Engineer: The target is a DUF386 domain-containing protein from Cohnella: MIFGDTGMTKTGEFGALHPVLRDALLRLERTDLKGMEPGKYEWDGDRLFLLVQESVTAPKTAKKPESHRRYVDIQLLIEGEEWIGYARKSVSHLSCEDELDAKDYALYEDPEDEIGLILRPGKFAIFFPDELHRPCVCLEAPVRIKKAVVKIDLILLEKE

The starting nanobody is: QVQLVESGGGLVQPGGSLRLSCAASGFTFSNYVMAWFRQAPGKEREGVSWLFVGVDFTTYVDSVKDRFTISRHNANNTVYLQMNMLKPEDTAIYYCAAAKMTNDLDINIDYDYWGQGTQVTVSS

Co-folded model of the target and the binder:
């Protein structure tokens, strides 16, 4: 998991990231995300694509943590405010719904080691396969949000 | 087996009111987003109103804000759309839709269940 701010591109702080991740973040910064309609936007077919999403945050108890196997997620908040739970990969996590083969997600019961990330517009988090994240949680009360999710096929991050 | 059945459509004059009903069965209401969509002739289907049942939150597209109210009846698994101050541009087939509230739900796209629709015609 990597947590940051798109303003870091102007300071050169992205230099330690994998080139694919850095280039995806740079492209997000240059994109008029506020003006985009919700939908799927392919950057390189099914290996690299952008999801623009609108939703409403909910209390933590109404959400379950999830993981992916194929894709790395870059989740960037465009509008609103969002709490995202994070837990490290662990064999102790109990799956309650497994759609990894069909839809590339699984849902889990509450992990004991979960920490919270507070996202404001321009903040991002990167979640790697097998890590847990619980997105779309409200801070105090439900609010409307708009966010970008870049899906990066793990094969693009493998050696060259 | 999930079913959504709309009723309450009809012909009404401009400035009039209608109340649409969506009777829902076959799922636990509290885990769902209930929505009304509409499709005018020759247009794409568009979202109009959303009820996030589990968090008791509602939202609307700007064109119907302050004229339309989405609500539910707890005992009957029924969602309502109260439509006031109707205009000719509100003429459409209105659809009830339901989606499980998931982490990646887009409120404009990701609906699992749809009703058959009910016609609303606003004409003098």
């Amino acid at each position: 998991m990597i947590f940051g701010d798109t303003g870091m591109t102007k300071t050169g702080e992205f230099g330690a990231l994998h080139p694919v991740l850095r280039d995806a973040l740079l492209r997000l910064e240059r994109t008029d995300l506020k003006g985009m309609e919700p939908g799927k936007y392919e950057w390189d077919g099914d290996r690299l694509f952008l999801l623009v999403q609108e939703s409403v945050t909910a209390p933590k108890t109404a959400k379950k943590p999830e993981s992916h196997r194929r894709y790395v997620d870059i989740q960037l908040l465009i509008e609103g405010e969002e709490w995202i739970g994070y837990a490290r990969k662990s064999v102790s996590h109990l799956s309650c719904e497994d759609e990894l083969d069909a839809k590339d997600y699984a849902l889990y019961e509450d992990p004991e080691d979960e920490i919270g990330l507070i996202l404001r517009p321009g903040k991002f988090a990167i979640f790697f396969p097998d890590e847990l994240h619980r997105p779309c949680v409200c801070l105090e009360a439900p609010v409307r949000i708009k966010k970008a999710v870049v899906k990066i096929d793990l094969i693009l991050l493998e050696k060259e | 087996q999930v079913q959504l059945v709309e009723s309450g459509g009809g012909l009404v004059q401009p400035g009039g009111s209608l109340r649409l009903s969506c009777a829902a069965s076959g799922f636990t209401f509290s885990n769902y987003v209930m929505a009304w969509f509409r499709q005018a002739p020759g247009k794409e289907r568009e979202g109009v109103s959303w009820l996030f049942v589990g968090v008791d939150f509602t939202t609307y597209v700007d064109s119907v804000k302050d004229r339309f109210t989405i609500s539910r009846h707890n005992a009957n698994n029924t969602v309502y759309l109260q439509m006031n101050m109707l205009k000719p541009e509100d003429t459409a087939i209105y659809y009830c839709a339901a989606a499980k509230m998931t982490n990646d739900l887009d409120i404009n796209i990701d609906y699992d269940y749809w009703g058959q629709g009910t016609q609303v015609t606003v004409s003098s």

Analyst: All structures and binding outcomes here are computed predictions, not measurements.

Engineer: Numbering sequentially along each chain, what do the nanobody substitutions p.Asn103Asp and p.Asn108Tyr do?

Analyst: Both lie in CDR3. Asn103 hydrogen-bonds to the target's Glu66 and Lys64 backbone and rests against Pro135, while Asn108 bonds to target Glu54. The variant comes out behind in the prediction, with no reliable placement. Aspartate may be repelled by Glu66.

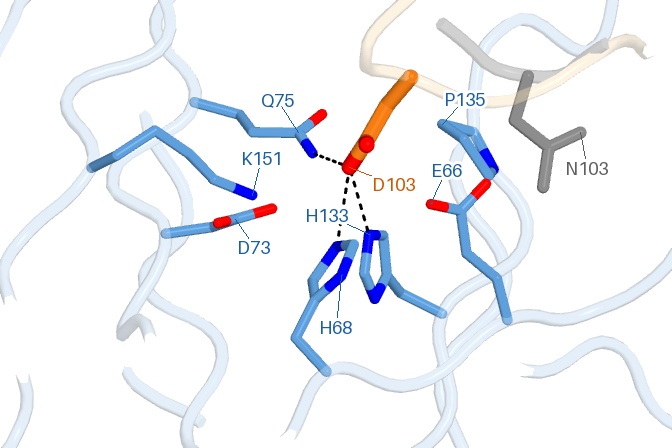
The p.Asn103Asp site, with the old side chain gray, the new orange, and target residues including Glu66 and Pro135 blue. Dashes in these pictures mark polar contacts in a single prediction; the description keeps to bonds found in a majority of the models.

Engineer: What about p.Phe57Tyr with p.Leu105Phe?

Analyst: Phe57, in CDR2, lies against target Val56 and Pro142; the backbone of Leu105, in CDR3, bonds to target Ser55. The modelled interface improves, making this the running best. Those contacts persist, and Tyr57 also reaches target Val143. Broader packing may help, though neither substitution is isolated.

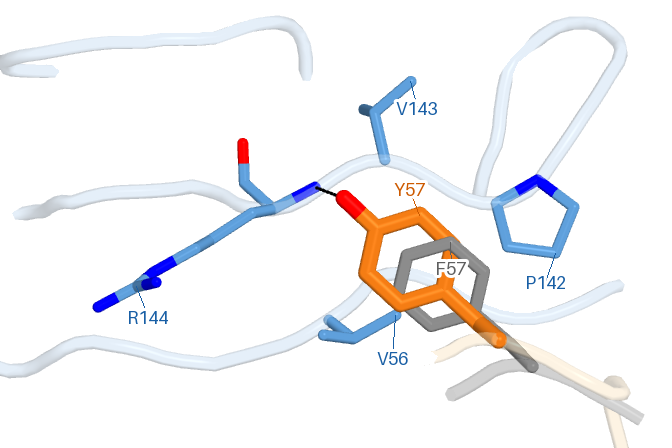
The p.Phe57Tyr site beside target Val56, Pro142 and Val143.

Engineer: And p.Met101Phe with p.Ile107Leu?

Analyst: In CDR3, Met101 grazes target Val56, Ala58 and Lys63. Ile107 pairs backbones with target Glu54 and contacts Ser55. The variant is expected to enhance affinity, and both substitutions carry forward. Phe101 settles against Ala58 and Lys63, while Leu107 keeps the backbone bond and touches target Arg144. The new shapes may fill this surface better.

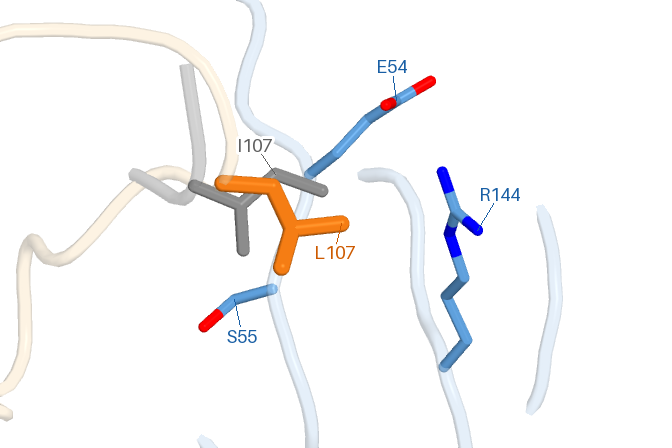
The p.Ile107Leu site beside target Glu54, Ser55 and Arg144.

Engineer: How do p.Phe52Leu and p.Asp106Phe fare?

Analyst: Phe52, in CDR2, contacts target Val56, and Asp106 hydrogen-bonds to the target's Glu54 backbone. The pair is predicted to be severely damaging, and no dependable pose emerges. Phenylalanine cannot replace aspartate's side-chain hydrogen bond, which is one plausible cause.

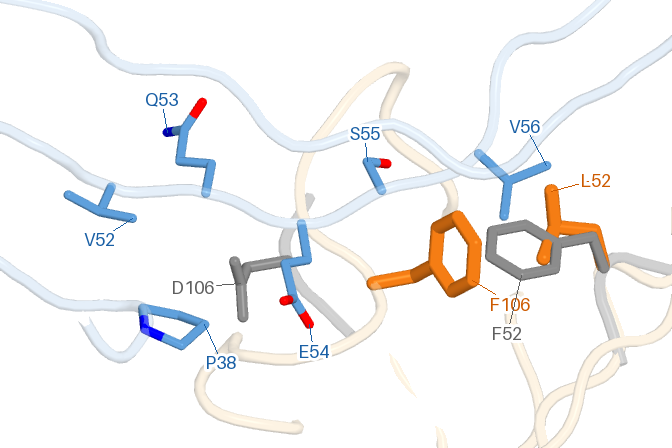
The p.Asp106Phe and p.Phe52Leu sites, overlaid on the earlier pose, near target Pro38 and Val52 through Val56.

Engineer: What happens with p.Asn103Leu and p.Phe105Tyr?

Analyst: Asn103 bonds to target Lys64 and Glu66, and Phe105's backbone to target Ser55. The modelled interface deteriorates. Leu103 instead meets the target's Tyr105 and Leu107, its backbone bonding to target Lys63. The nanobody's Tyr105 adds a bond to the target's Val56 backbone. These gains apparently fail to offset losses that include asparagine's polar contacts.

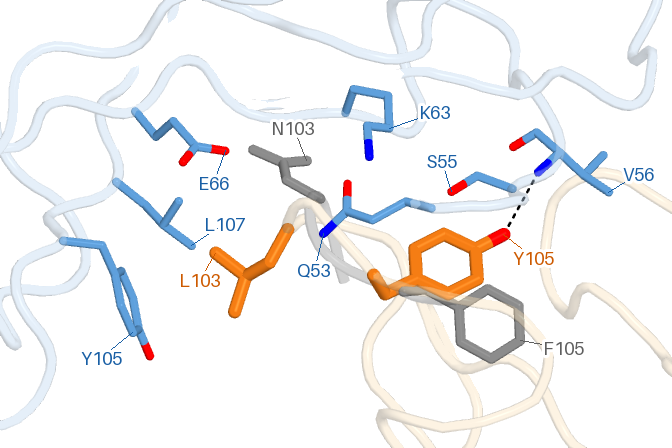
The p.Asn103Leu and p.Phe105Tyr sites near target Ser55, Val56, Lys63 and Glu66.

Engineer: And p.Phe52Glu with p.Asp104Leu?

Analyst: Phe52 rests on target Val56, while Asp104 only brushes target Gln53. This variant comes out far behind in the prediction and lacks a credible pose. A charge against valine could be costly, as could altering the loop at 104.

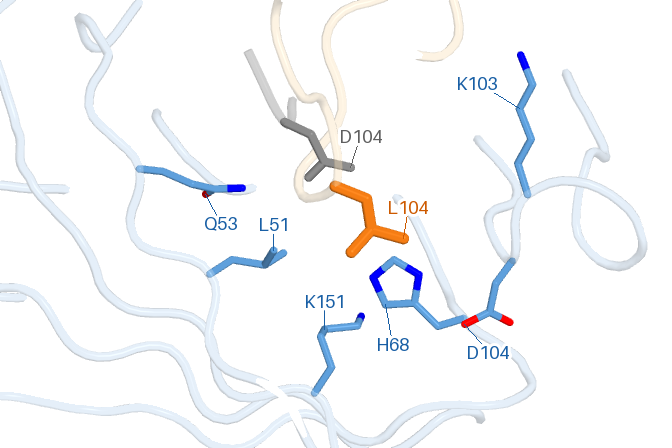
The p.Asp104Leu site near target Leu51, Gln53 and Lys151.

Engineer: What about p.Phe52Val with p.Asn108Phe?

Analyst: Phe52 contacts target Val56, and Asn108 now hardly reaches target Pro38 and Glu54. The combination is predicted to be advantageous and becomes the running best. Val52 keeps the Val56 contact, and Phe108 lies against Pro38 and Glu54. A ring often sits well on proline, which may contribute here.

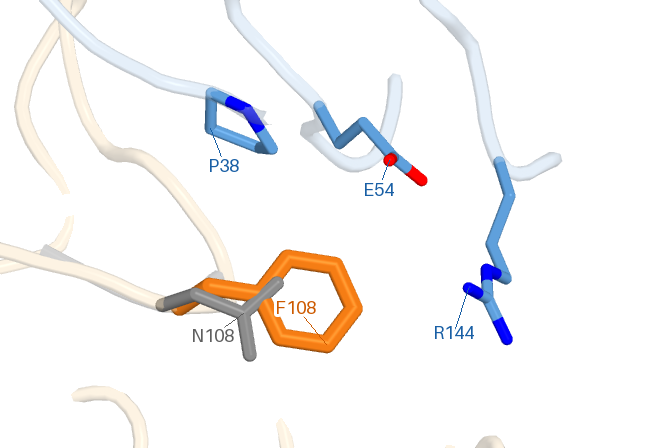
The p.Asn108Phe site beside target Pro38, Glu54 and Arg144.

Engineer: How about p.Phe101Trp and p.Leu107Arg?

Analyst: Phe101 touches target Ala58 and Lys63. Leu107 pairs backbones with target Glu54 and nestles against Ser55 and Arg144. The substitutions are expected to reduce affinity sharply, leaving no trustworthy placement. Arginine may be repelled by Arg144, and tryptophan may be too bulky.

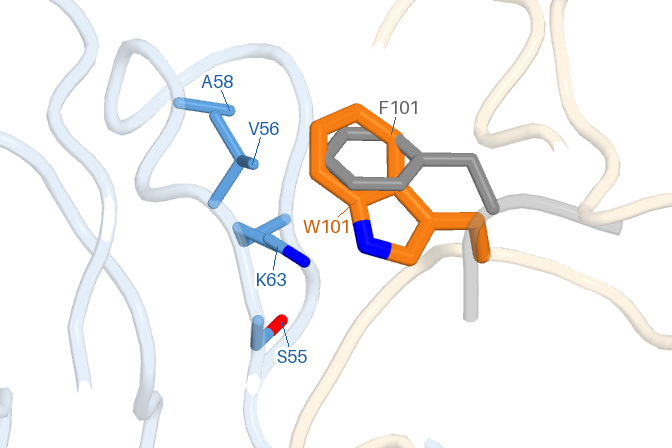
The p.Phe101Trp site near target Val56, Ala58 and Lys63.

Engineer: What do p.Thr59Val and p.Leu107Ser do?

Analyst: Thr59, in CDR2, hydrogen-bonds to target Arg144, which Leu107 also contacts alongside Glu54 and Ser55. The modelled interface deteriorates greatly, and the nanobody sits differently. Val59 meets target Pro142, while Ser107 merely skims target Leu51 and Gln53. Losing both threonine's hydroxyl and leucine's bulk probably loosens the hold around Arg144.

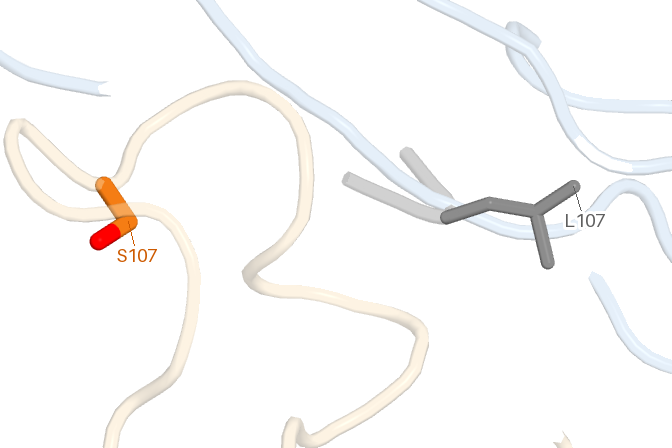
The p.Leu107Ser site, with the old binder overlaid on the new pose and no target residue near enough to draw.

Engineer: And p.Tyr57Leu with p.Leu107Tyr?

Analyst: Tyr57 covers target Val56, Pro142 and Val143; Leu107 fits against target Glu54, Ser55 and Arg144. In the prediction this falls far behind, without a reliable pose. Leucine may cover less surface at 57, while tyrosine may crowd the backbone pairing at 107.

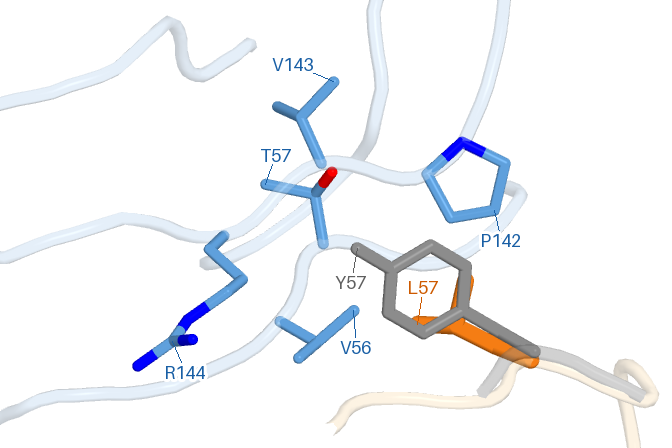
The p.Tyr57Leu site near target Val56, Pro142 and Val143.

Engineer: What about p.Val55Lys with p.Asp104Gly?

Analyst: Val55, in CDR2, contacts target Pro59 and Pro142, and Asp104 grazes target Gln53. These substitutions are predicted to be highly damaging, with no convincing complex. Lysine may suit the nonpolar prolines poorly, and glycine could make CDR3 too flexible.

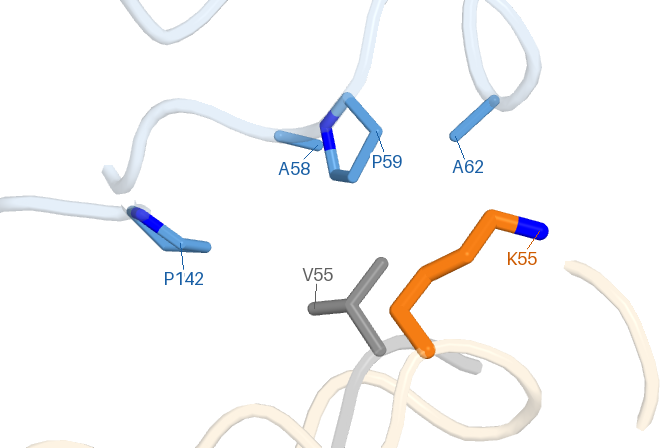
The p.Val55Lys site near target Ala58, Pro59 and Pro142.

Engineer: How do p.Tyr57Val and p.Phe105Leu compare?

Analyst: Tyr57 spans target Val56, Pro142 and Val143, and Phe105's backbone bonds to target Ser55. The variant is expected to reduce affinity. Val57 trades Val143 for target Ala58, and Leu105 loses the Ser55 bond. Leucine makes that bond in the starting design, so the loss probably depends on the surrounding substitutions.

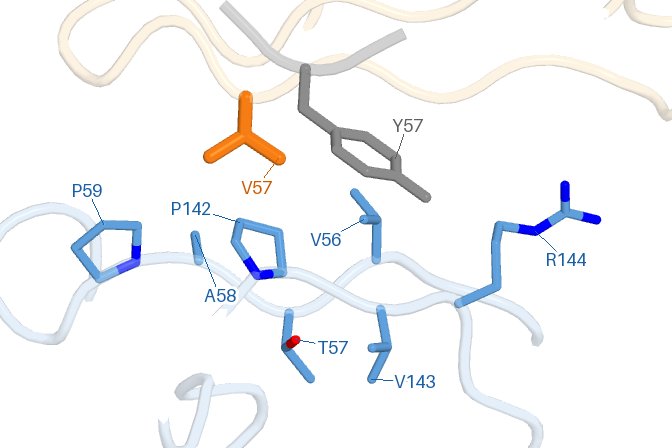
The p.Tyr57Val site near target Val56, Ala58, Pro142 and Val143.

Engineer: And p.Val52Phe with p.Thr102Tyr?

Analyst: Val52 touches target Val56, and Thr102's backbone bonds to target Lys63. The modelled interface deteriorates markedly. Phe52 still contacts Val56, but Tyr102 makes only glancing contacts, and neighbouring Asn103 loses its bonds to target Lys64 and Glu66. Since earlier designs accommodate Phe52, tyrosine displacing the loop is the likelier explanation, though unproven.

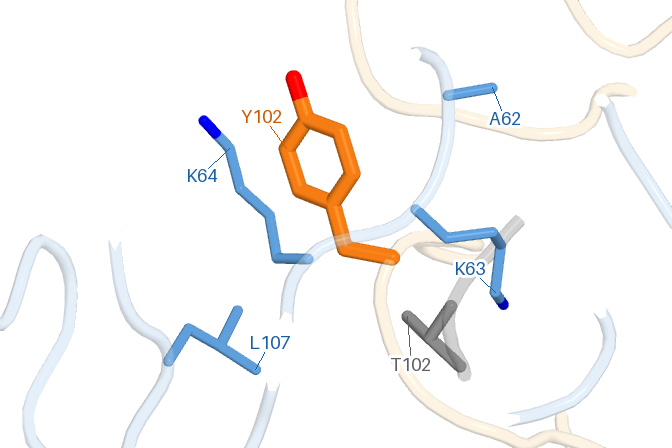
The p.Thr102Tyr site near target Ala62, Lys63, Lys64 and Leu107.

Engineer: What happens with p.Tyr57Ser and p.Leu107Ile?

Analyst: Tyr57 lies on target Val56, Pro142 and Val143, and Leu107 on target Glu54, Ser55 and Arg144. A large drop in affinity is expected. Ser57 contacts only target Ala58 and Pro142, while Ile107 keeps the backbone pairing but loses Arg144. Reduced packing at both sites may be responsible.

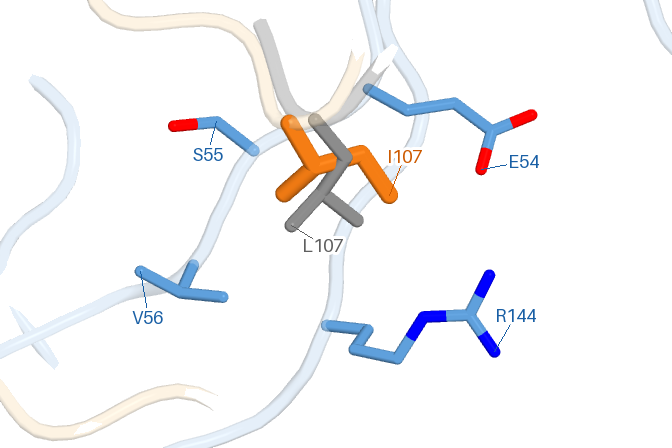
The p.Leu107Ile site near target Glu54, Ser55 and Arg144.

Engineer: What about p.Asn103Ser with p.Phe105Ile?

Analyst: Asn103 bonds to target Lys64 and Glu66, and Phe105's backbone to target Ser55. The prediction puts this variant far behind the running best. The pose shifts, and both new residues make only faint contact. Serine may be too short to bridge asparagine's partners, and branched isoleucine may disturb the backbone.

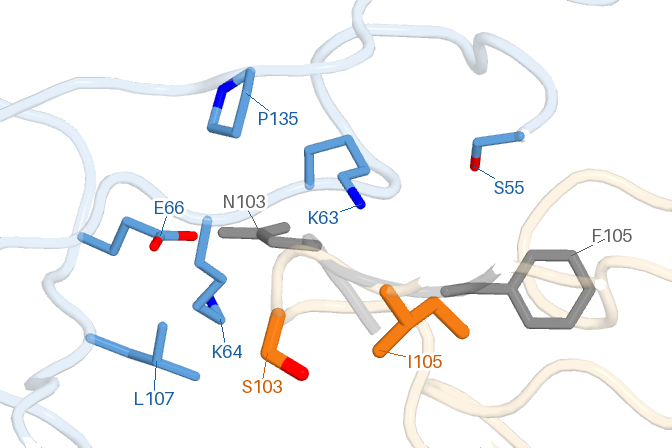
The p.Asn103Ser and p.Phe105Ile sites near target Ser55, Lys64, Glu66 and Pro135.

Engineer: Which design is best overall?

Analyst: The one carrying p.Phe52Val, p.Phe57Tyr, p.Met101Phe, p.Leu105Phe, p.Ile107Leu and p.Asn108Phe. It comes out far ahead of the start in the prediction, with a confidently modelled interface: QVQLVESGGGLVQPGGSLRLSCAASGFTFSNYVMAWFRQAPGKEREGVSWLVVGVDYTTYVDSVKDRFTISRHNANNTVYLQMNMLKPEDTAIYYCAAAKFTNDFDLFIDYDYWGQGTQVTVSS

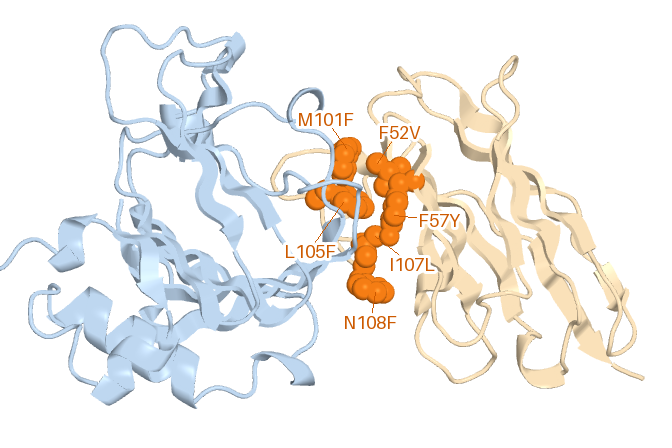
The final complex, with the target pale blue, the nanobody pale orange, and side chains differing from the start as orange spheres.

Engineer: What does this target want from a binder?

Analyst: The predictions favor a hydrogen-bonded CDR3 flanked by nonpolar packing. Nanobody Phe105, Asp106 and Leu107 follow the target strand at Glu54 and Ser55, while nanobody Thr102 and Asn103 hold target Lys63, Lys64 and Glu66. Phenylalanines at 101 and 108 cover target Ala58 and Pro38, respectively. In CDR2, they favor valines at 52 and 55 and tyrosine at 57 over the target's Val56, Pro59 and Pro142, with a hydroxyl at 59 for target Arg144.

Because substitutions come in pairs, individual preferences remain inferences. The predictions argue against replacing the nanobody's Asn103, Asp104 or Asp106, putting charge at 52 or 55, removing the ring at 57, enlarging 101 or 102 further, or straying from leucine at 107.